Client: My target is a bacterial protein with a DNA-binding helix-turn-helix domain. The site is a largely helical, hydrophobic surface with some polar and charged side chains, and I have a 77-residue minibinder for it.

Target sequence: MIDEKAKEIEKALLELDRMFLKGEEGKIYHIMIDALDKSLIKNMLMVTFGNQIKAARLLGINRNTLRAKIRRLGISLSEAKL

Starting binder: MEFKELYKEFEELVKELKDKAPLVKPFYEIFIKILDYYDELSEEGIVDPEIAEFMKINSLEEGIEFLEKLKEKLKNQ

This is the structural model for those sequences.
Amino acid sequence: MIDEKAKEIEKALLELDRMFLKGEEGKIYHIMIDALDKSLIKNMLMVTFGNQIKAARLLGINRNTLRAKIRRLGISLSEAKL
Amino acid sequence: MEFKELYKEFEELVKELKDKAPLVKPFYEIFIKILDYYDELSEEGIVDPEIAEFMKINSLEEGIEFLEKLKEKLKNQ
């Protein structure tokens, strides 16, 4: 199911983040996690025409989590056309 | 650039860096799951195959950019 695969990806990203916070390279792991998140979220906003409720549903996360990620990562729909 | 060329470049970067940085293996594993997810969206009829291909190309370009930056960082250390 699409919903289950999206949740597996989010779970893998969260587990990776928690595992690597202990390492000396914690900043690099966060940059890596952010790159994966940014790529995925930009694509979901593209295919949902900026509809964050639909994008969050496809990503298997709640709307508030998606909104926080969009702000933290600096994602903008107008910049997506660059 | 076509998907095949970008994917080959991406895999070459992963192969080059996996023994230099422990994070590259889990990065690759999650990245492949994301590409598979785009294909599944197309298979389920949620996006057209052309859009899924474009999503994969976009992610590859960003993944290559990340790995290139990592490679430069490791050279300076």
């Amino acid at each position: 199911m699409i919903d289950e695969k999206a949740k597996e990806i989010e779970k893998a990203l969260l587990e990776l983040d928690r595992m690597f916070l202990k390492g000396e390279e914690g900043k690099i792991y966060h940059i890596m996690i952010d790159a994966l998140d940014k790529s995925l979220i930009k694509n979901m906003l593209m295919v949902t025409f900026g509809n964050q409720i639909k994008a969050a549903r496809l990503l298997g996360i709640n709307r508030n989590t998606l909104r926080a990620k969009i702000r933290r990562l600096g994602i903008s729909l107008s910049e997506a056309k660059l | 650039m076509e998907f095949k060329e970008l994917y080959k470049e991406f895999e070459e970067l992963v192969k080059e860096l996996k023994d230099k940085a422990p994070l590259v293996k889990p990065f690759y594993e999650i990245f492949i799951k994301i590409l598979d997810y785009y294909d599944e969206l197309s298979e389920e009829g949620i996006v057209d195959p052309e859009i899924a291909e474009f999503m994969k190309i976009n992610s590859l370009e960003e993944g290559i950019e990340f790995l290139e930056k990592l490679k430069e960082k490791l050279k300076n250390q």

Consultant: The binder faces that site with its second and third helices. Every structure and binding effect I describe is computed, not measured. We compare each step with the working design, the best so far.

Client: Binder Leu23, in helix 2, packs against target Ile28, Tyr29 and Met32. Would L23S be considered an affinity-maturing substitution?

Consultant: No, it sharply erodes predicted affinity, and no reliable binding pose emerges. Serine may be a poor match for this greasy patch.

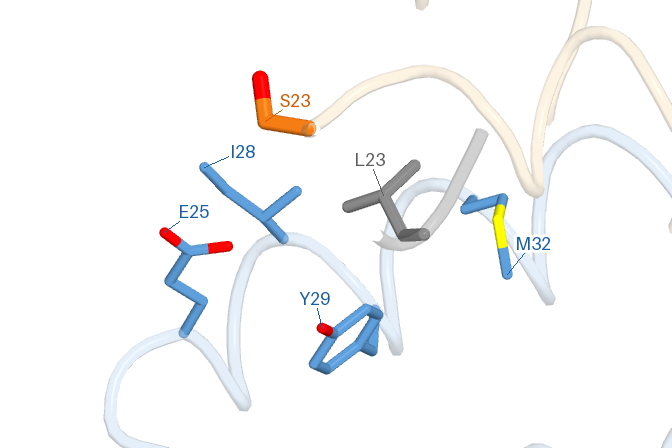
L23S overlaid on the earlier pose near Ile28, Tyr29 and Met32, with the old side chain gray, the new one orange and target residues blue. The close-ups each come from a single predicted structure, whose polar contacts are dashed; some don't hold up in repeat predictions, and the text doesn't count them.

Client: Binder Pro26 rests on target Leu16. Met55, in helix 3, touches target Asn43 and Val47, with a backbone hydrogen bond to Asn43. What is your verdict on P26R with M55V?

Consultant: A major predicted hindrance, leaving the pose uncertain. Arginine brings charge to a nonpolar contact, and valine is shorter and less suited to helices. Either could be responsible.

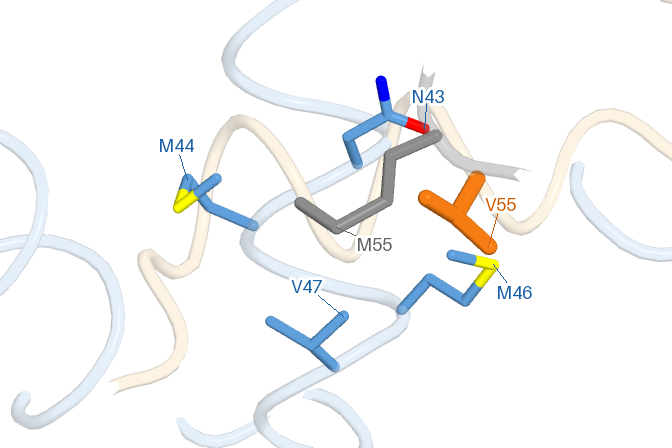
M55V overlaid on the earlier pose, beside target Asn43 and Val47.

Client: Binder Ile34 packs against target Ile9 and Leu36. With I34F, would predicted binding get stronger?

Consultant: No, it is predicted to weaken, with no dependable pose. The ring may fit this space less well than isoleucine's compact branch.

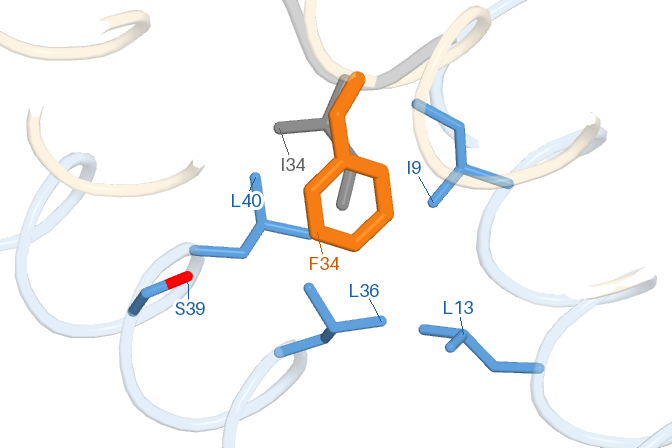
I34F among target Ile9, Leu36 and Leu40.

Client: Back at Leu23, against target Ile28, Tyr29 and Met32, is L23Y expected to bind less well?

Consultant: Yes, much weaker binding is predicted, and the model cannot place the binder with confidence. Crowding is possible, though size alone cannot explain both this and serine.

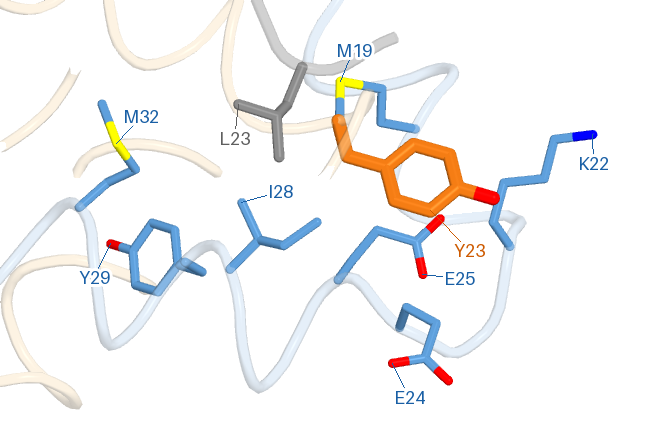
L23Y near target Ile28, Tyr29 and Met32.

Client: Binder Phe27 lies on target Met32 and Leu36, while Glu40 touches target Ile2 and forms a salt bridge with Lys5. Is F27L with E40R predicted to be the better binder?

Consultant: No, predicted far worse, without a settled pose. Leucine offers less packing surface and arginine may repel Lys5, but I cannot separate the effects.

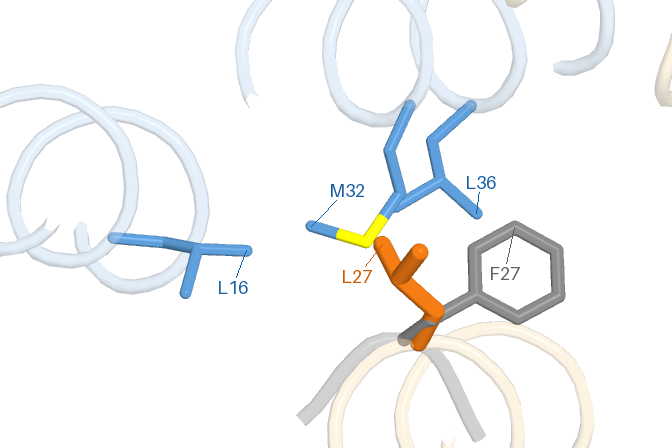
F27L overlaid on the earlier pose, near target Met32 and Leu36.

Client: In helix 3, binder Asn58 hydrogen-bonds to target Asn43, and Lys73 leans on target Ile28. Is N58L with K73Y deleterious?

Consultant: No, the pair is predicted to be neutral, so we leave it. The leucine only grazes Asn43 and has no side-chain hydrogen bond to offer, while Tyr73 keeps the Ile28 contact.

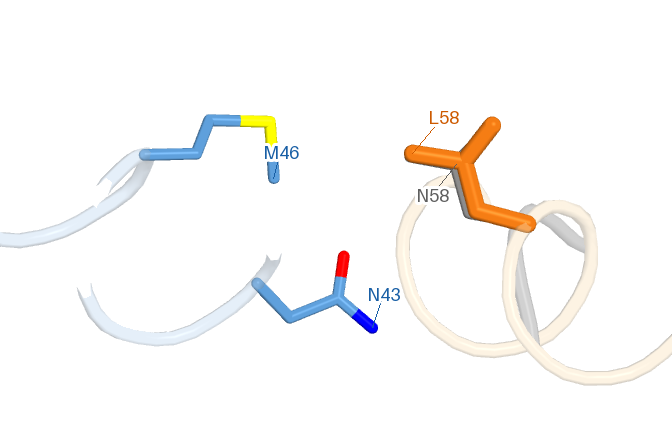
N58L beside target Asn43 and Met46.

Client: Would K73Y alone, at that same Ile28 contact, mature predicted affinity?

Consultant: Yes, predicted affinity improves, and it enters the working design. Tyr73 still packs on Ile28, probably offering a broader nonpolar face than lysine, although binder Phe66 loses target Ala35. This suggests N58L cancels the gain in the pair.

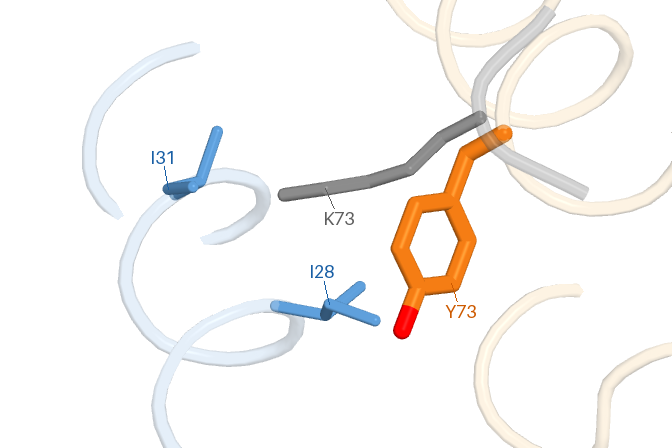
K73Y beside target Ile28 and Ile31.

Client: Binder Tyr37 contacts target Ile2, Lys5, Ala6, Ile9, Leu40 and Met44, and hydrogen-bonds to the target's Leu58 backbone. Binder Leu41 touches Ile2 and Met44. Is Y37Q with L41A a help, a hindrance or neither?

Consultant: A severe hindrance in the prediction, which yields no trustworthy pose. Together they presumably strip too much hydrophobic surface from this pocket.

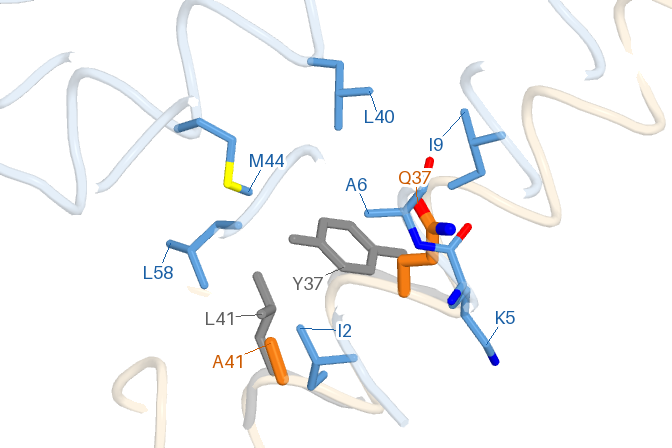
Y37Q and L41A overlaid on the earlier pose, near target Ile2, Ile9 and Met44.

Client: If the binder carried I34L, replacing the isoleucine against target Ile9 and Leu36, would modelled binding strengthen?

Consultant: No, it is expected to weaken. Leu34 trades both contacts for target Leu40, while binder Tyr38 loses Leu40 and Leu41 loses target Met44. As with phenylalanine, shape seems to matter beyond hydrophobicity.

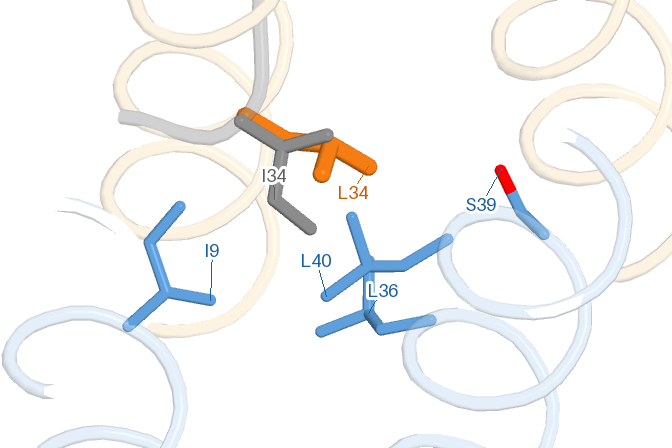
I34L among target Ile9, Leu36 and Leu40.

Client: Binder Met55 now touches target Asn43, Met44 and Val47, and both its backbone and Asn58 hydrogen-bond to Asn43. Is M55Y with N58Q expected to bind less well?

Consultant: Yes, far weaker binding is predicted, and the pose becomes doubtful. A rigid ring and a longer amide could each upset the fit around Asn43.

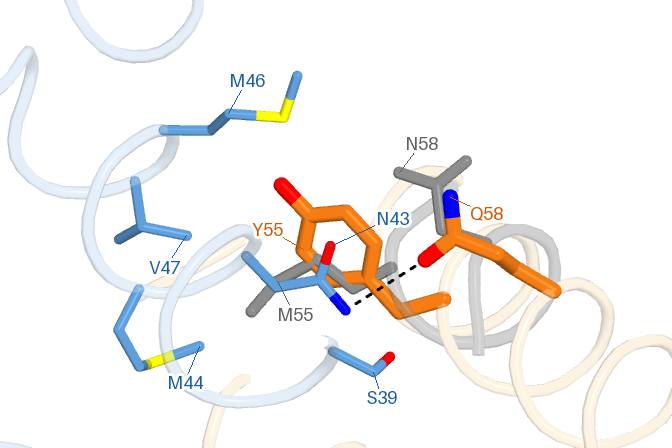
M55Y and N58Q near target Asn43, Met44 and Val47.

Client: Binder Pro22, in a loop, only brushes target Tyr29. Is P22Q predicted to bind better?

Consultant: No, predicted much worse, with no convincing pose. So faint a contact does not explain that. Proline's rigidity may shape the loop leading into helix 2.

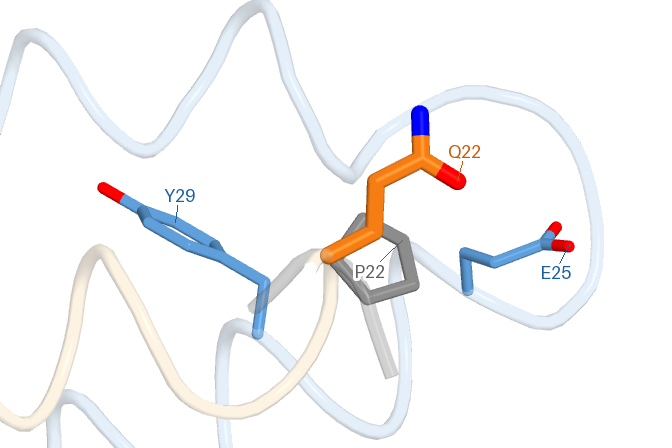
P22Q near target Glu25 and Tyr29.

Client: Tyr37 fills the pocket around target Ile9 and Met44 and bonds to the target's Leu58 backbone. Is Y37F deleterious?

Consultant: No, it is predicted to be advantageous, and we keep it. Phe37 gives up that hydrogen bond and the Lys5 contact but retains Ile2, Ala6, Ile9, Leu40 and Met44. Binder Glu40 gains target Met1, and Tyr38 loses Met44. The hydroxyl's bond may not repay the cost of burying it.

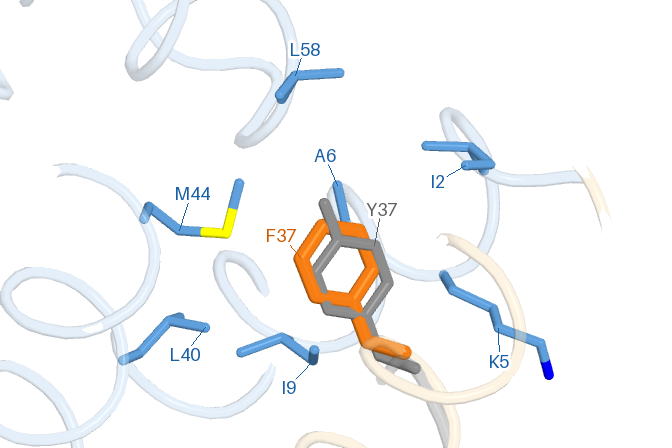
Y37F among target Ile2, Ile9, Met44 and Leu58.

Client: Binder Glu40 now packs against target Met1, Ile2 and Lys5. Would E40Q count as affinity-maturing?

Consultant: No, predicted affinity stays flat, and the working design stands. Gln40 keeps Ile2 and Lys5 and lets go of Met1. Negative charge seems dispensable here.

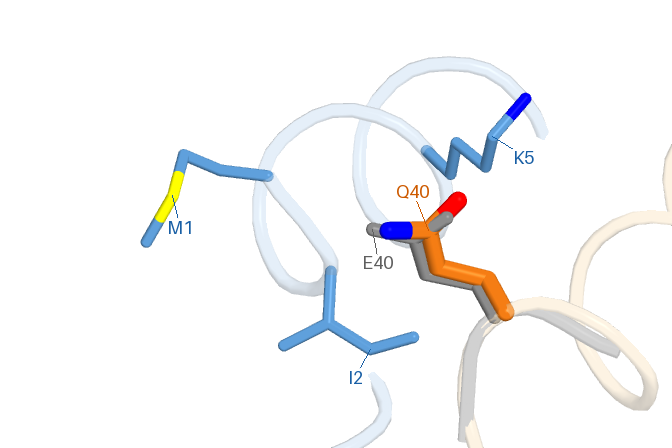
E40Q beside target Met1, Ile2 and Lys5.

Client: Binder Leu23 sits against target Ile28, Tyr29 and Met32, and Phe66 against target Ile31, Met32 and Ala35. Your verdict on L23G with F66Q?

Consultant: A large predicted help, and both are carried forward. Gly23 makes a backbone hydrogen bond to Tyr29, and Gln66 packs on Met32 and Ala35. Elsewhere, binder Tyr38 gains target Met44, Met55 gains Met46, and Glu62 moves from Ser39 to Ala35, while Met55 and Ser59 lose their hydrogen bonds to Asn43.

Glycine may allow a backbone approach that leucine, serine and tyrosine obstruct. Neither substitution appears alone, though, so the credit belongs to the pair.

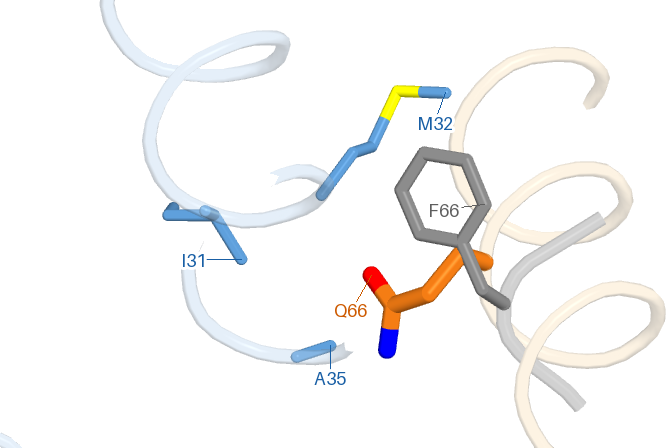
F66Q beside target Ile31, Met32 and Ala35.

Client: Binder Phe27 covers target Met32 and Leu36, and Tyr73 meets Ile28. With F27M and Y73F, would computed binding get stronger?

Consultant: No, the model has it weakening. Met27 keeps both contacts and adds target Leu16, and Phe73 stays on Ile28. However, binder Ile34 loses target Leu36 and Leu70 loses Tyr29. Those losses may outweigh the gains, which include Met55 bonding to Asn43 again, but I cannot say which substitution is responsible.

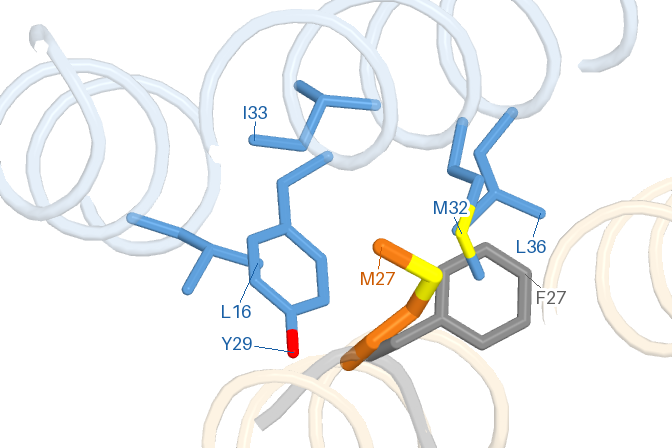
F27M near target Leu16, Met32 and Leu36.

Client: Binder Phe37 now touches target Ala6, Ile9, Leu40 and Met44. Binder Glu40 packs on the target's first two residues, hydrogen-bonds to their backbone and forms a salt bridge with Lys5. Is F37L with E40S expected to bind less well?

Consultant: No, better binding is predicted, so both join the working design. Leu37 contacts Ile2, Ala6, Ile9 and Met44, while Ser40 touches Ile2 and hydrogen-bonds to Lys5. Binder Asp36 takes over the Lys5 salt bridge, Ile34 gains target Leu40 and Pro22 gains Phe20, though Met55 loses Met46. The smaller pair may let helix 2 settle more snugly.

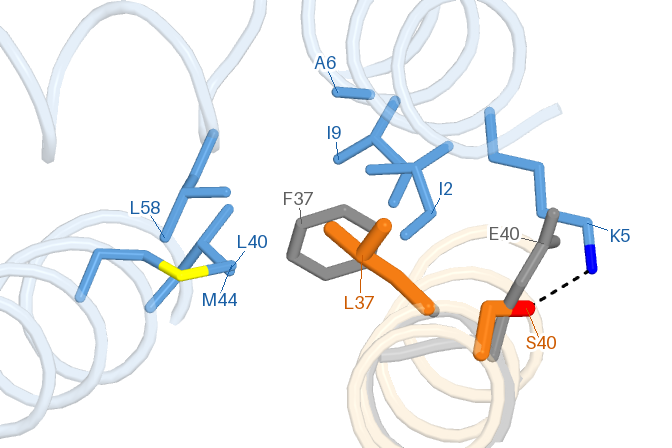
F37L and E40S near target Ile2, Lys5, Ile9 and Met44.

Client: With Leu37 nestled among target Ile2, Ala6, Ile9 and Met44, is L37K predicted to be the better binder?

Consultant: No, predicted far worse. Lys37 abandons those contacts and touches only target Lys5, and binder Ala21 and Leu70 both lose Tyr29. A charge probably cannot be buried in this oily pocket.

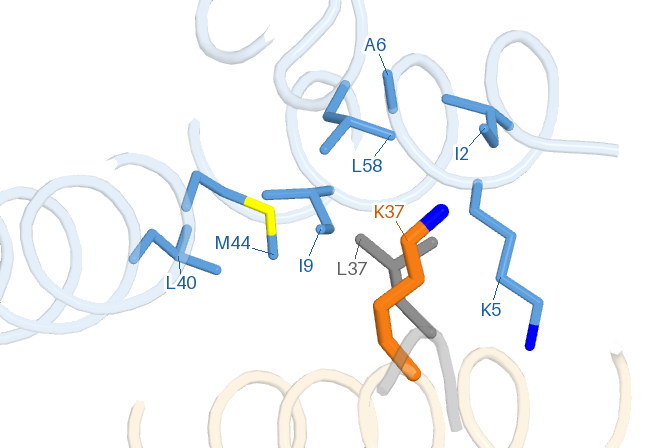
L37K near target Ile2, Lys5, Ile9 and Met44.

Client: Binder Met55 packs on target Asn43 and Val47, its backbone again bonded to Asn43. Is M55F deleterious?

Consultant: Yes, strongly so in the prediction, and no credible pose remains. This single substitution suggests the site prefers methionine's slender, flexible chain, which also fits the pairs containing valine and tyrosine.

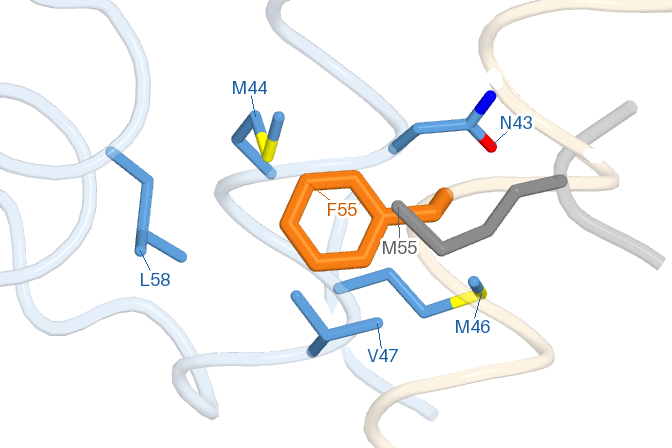
M55F overlaid on the earlier pose, near target Asn43, Met44 and Val47.

Client: Binder Tyr38 packs against target Leu40, Asn43 and Met44 and hydrogen-bonds to Asn43. Would Y38Q mature predicted affinity?

Consultant: No, computed affinity is about level, so Tyr38 stays. Gln38 keeps the hydrogen bond without the ring's packing. Binder Leu41 and Ile46 gain contact with target Val47, while Pro22, Ile34 and Leu37 each lose a contact. The preserved bond and the repacking may make up for the ring.

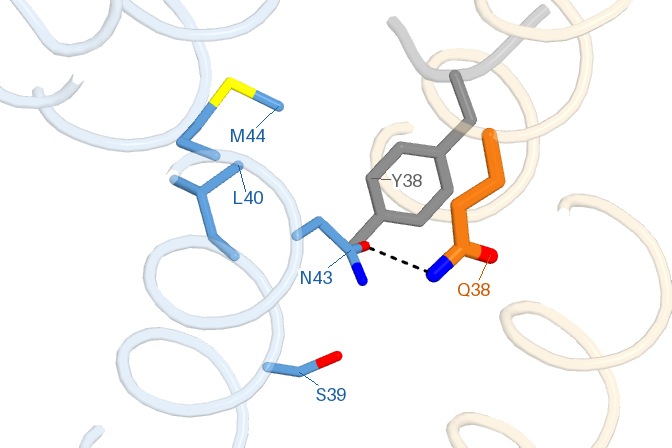
Y38Q beside target Leu40, Asn43 and Met44.

Client: Which design comes out best overall?

Consultant: The one carrying L23G, Y37L, E40S, F66Q and K73Y. It is predicted to bind far better than the start, with a confidently modelled interface.

Final binder: MEFKELYKEFEELVKELKDKAPGVKPFYEIFIKILDLYDSLSEEGIVDPEIAEFMKINSLEEGIEQLEKLKEYLKNQ

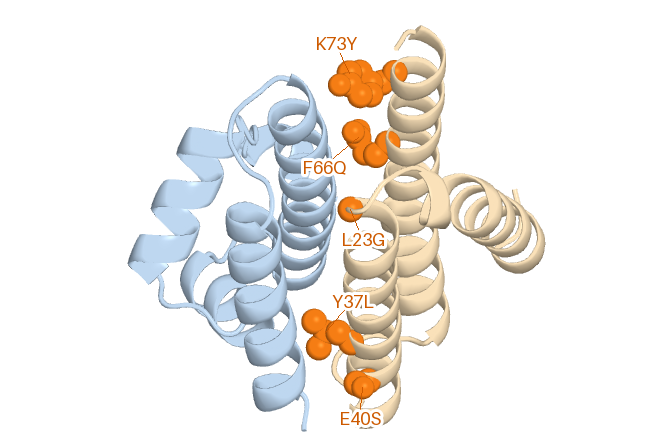
The whole final complex, with the target pale blue, the binder pale orange and side chains that differ from the start as orange spheres.

Client: So what does this target want from a binder?

Consultant: The predictions favor a nonpolar stripe along binder helix 2, with Phe27, Ile30, Phe31 and Ile34 converging on target Leu36. They favor an uncharged hydrophobic residue at binder position 37 for the pocket of target Ile2, Ala6, Ile9 and Met44. Phenylalanine beats tyrosine there, and leucine paired with Ser40 does better still. Nearby, target Lys5 is met by binder Asp36 and Ser40.

Around target Asn43, they favor binder Met55 and hydrogen-bonding side chains: Asn58, Ser59, and tyrosine or glutamine at 38. Toward target Ile28, Tyr29 and Met32, they favor Gly23 together with Gln66, packing from Leu70 and a tyrosine at 73.

They argue against lysine at binder position 37, rings at 55, leucine or phenylalanine at 34, serine or tyrosine at 23, and glutamine in place of Pro22.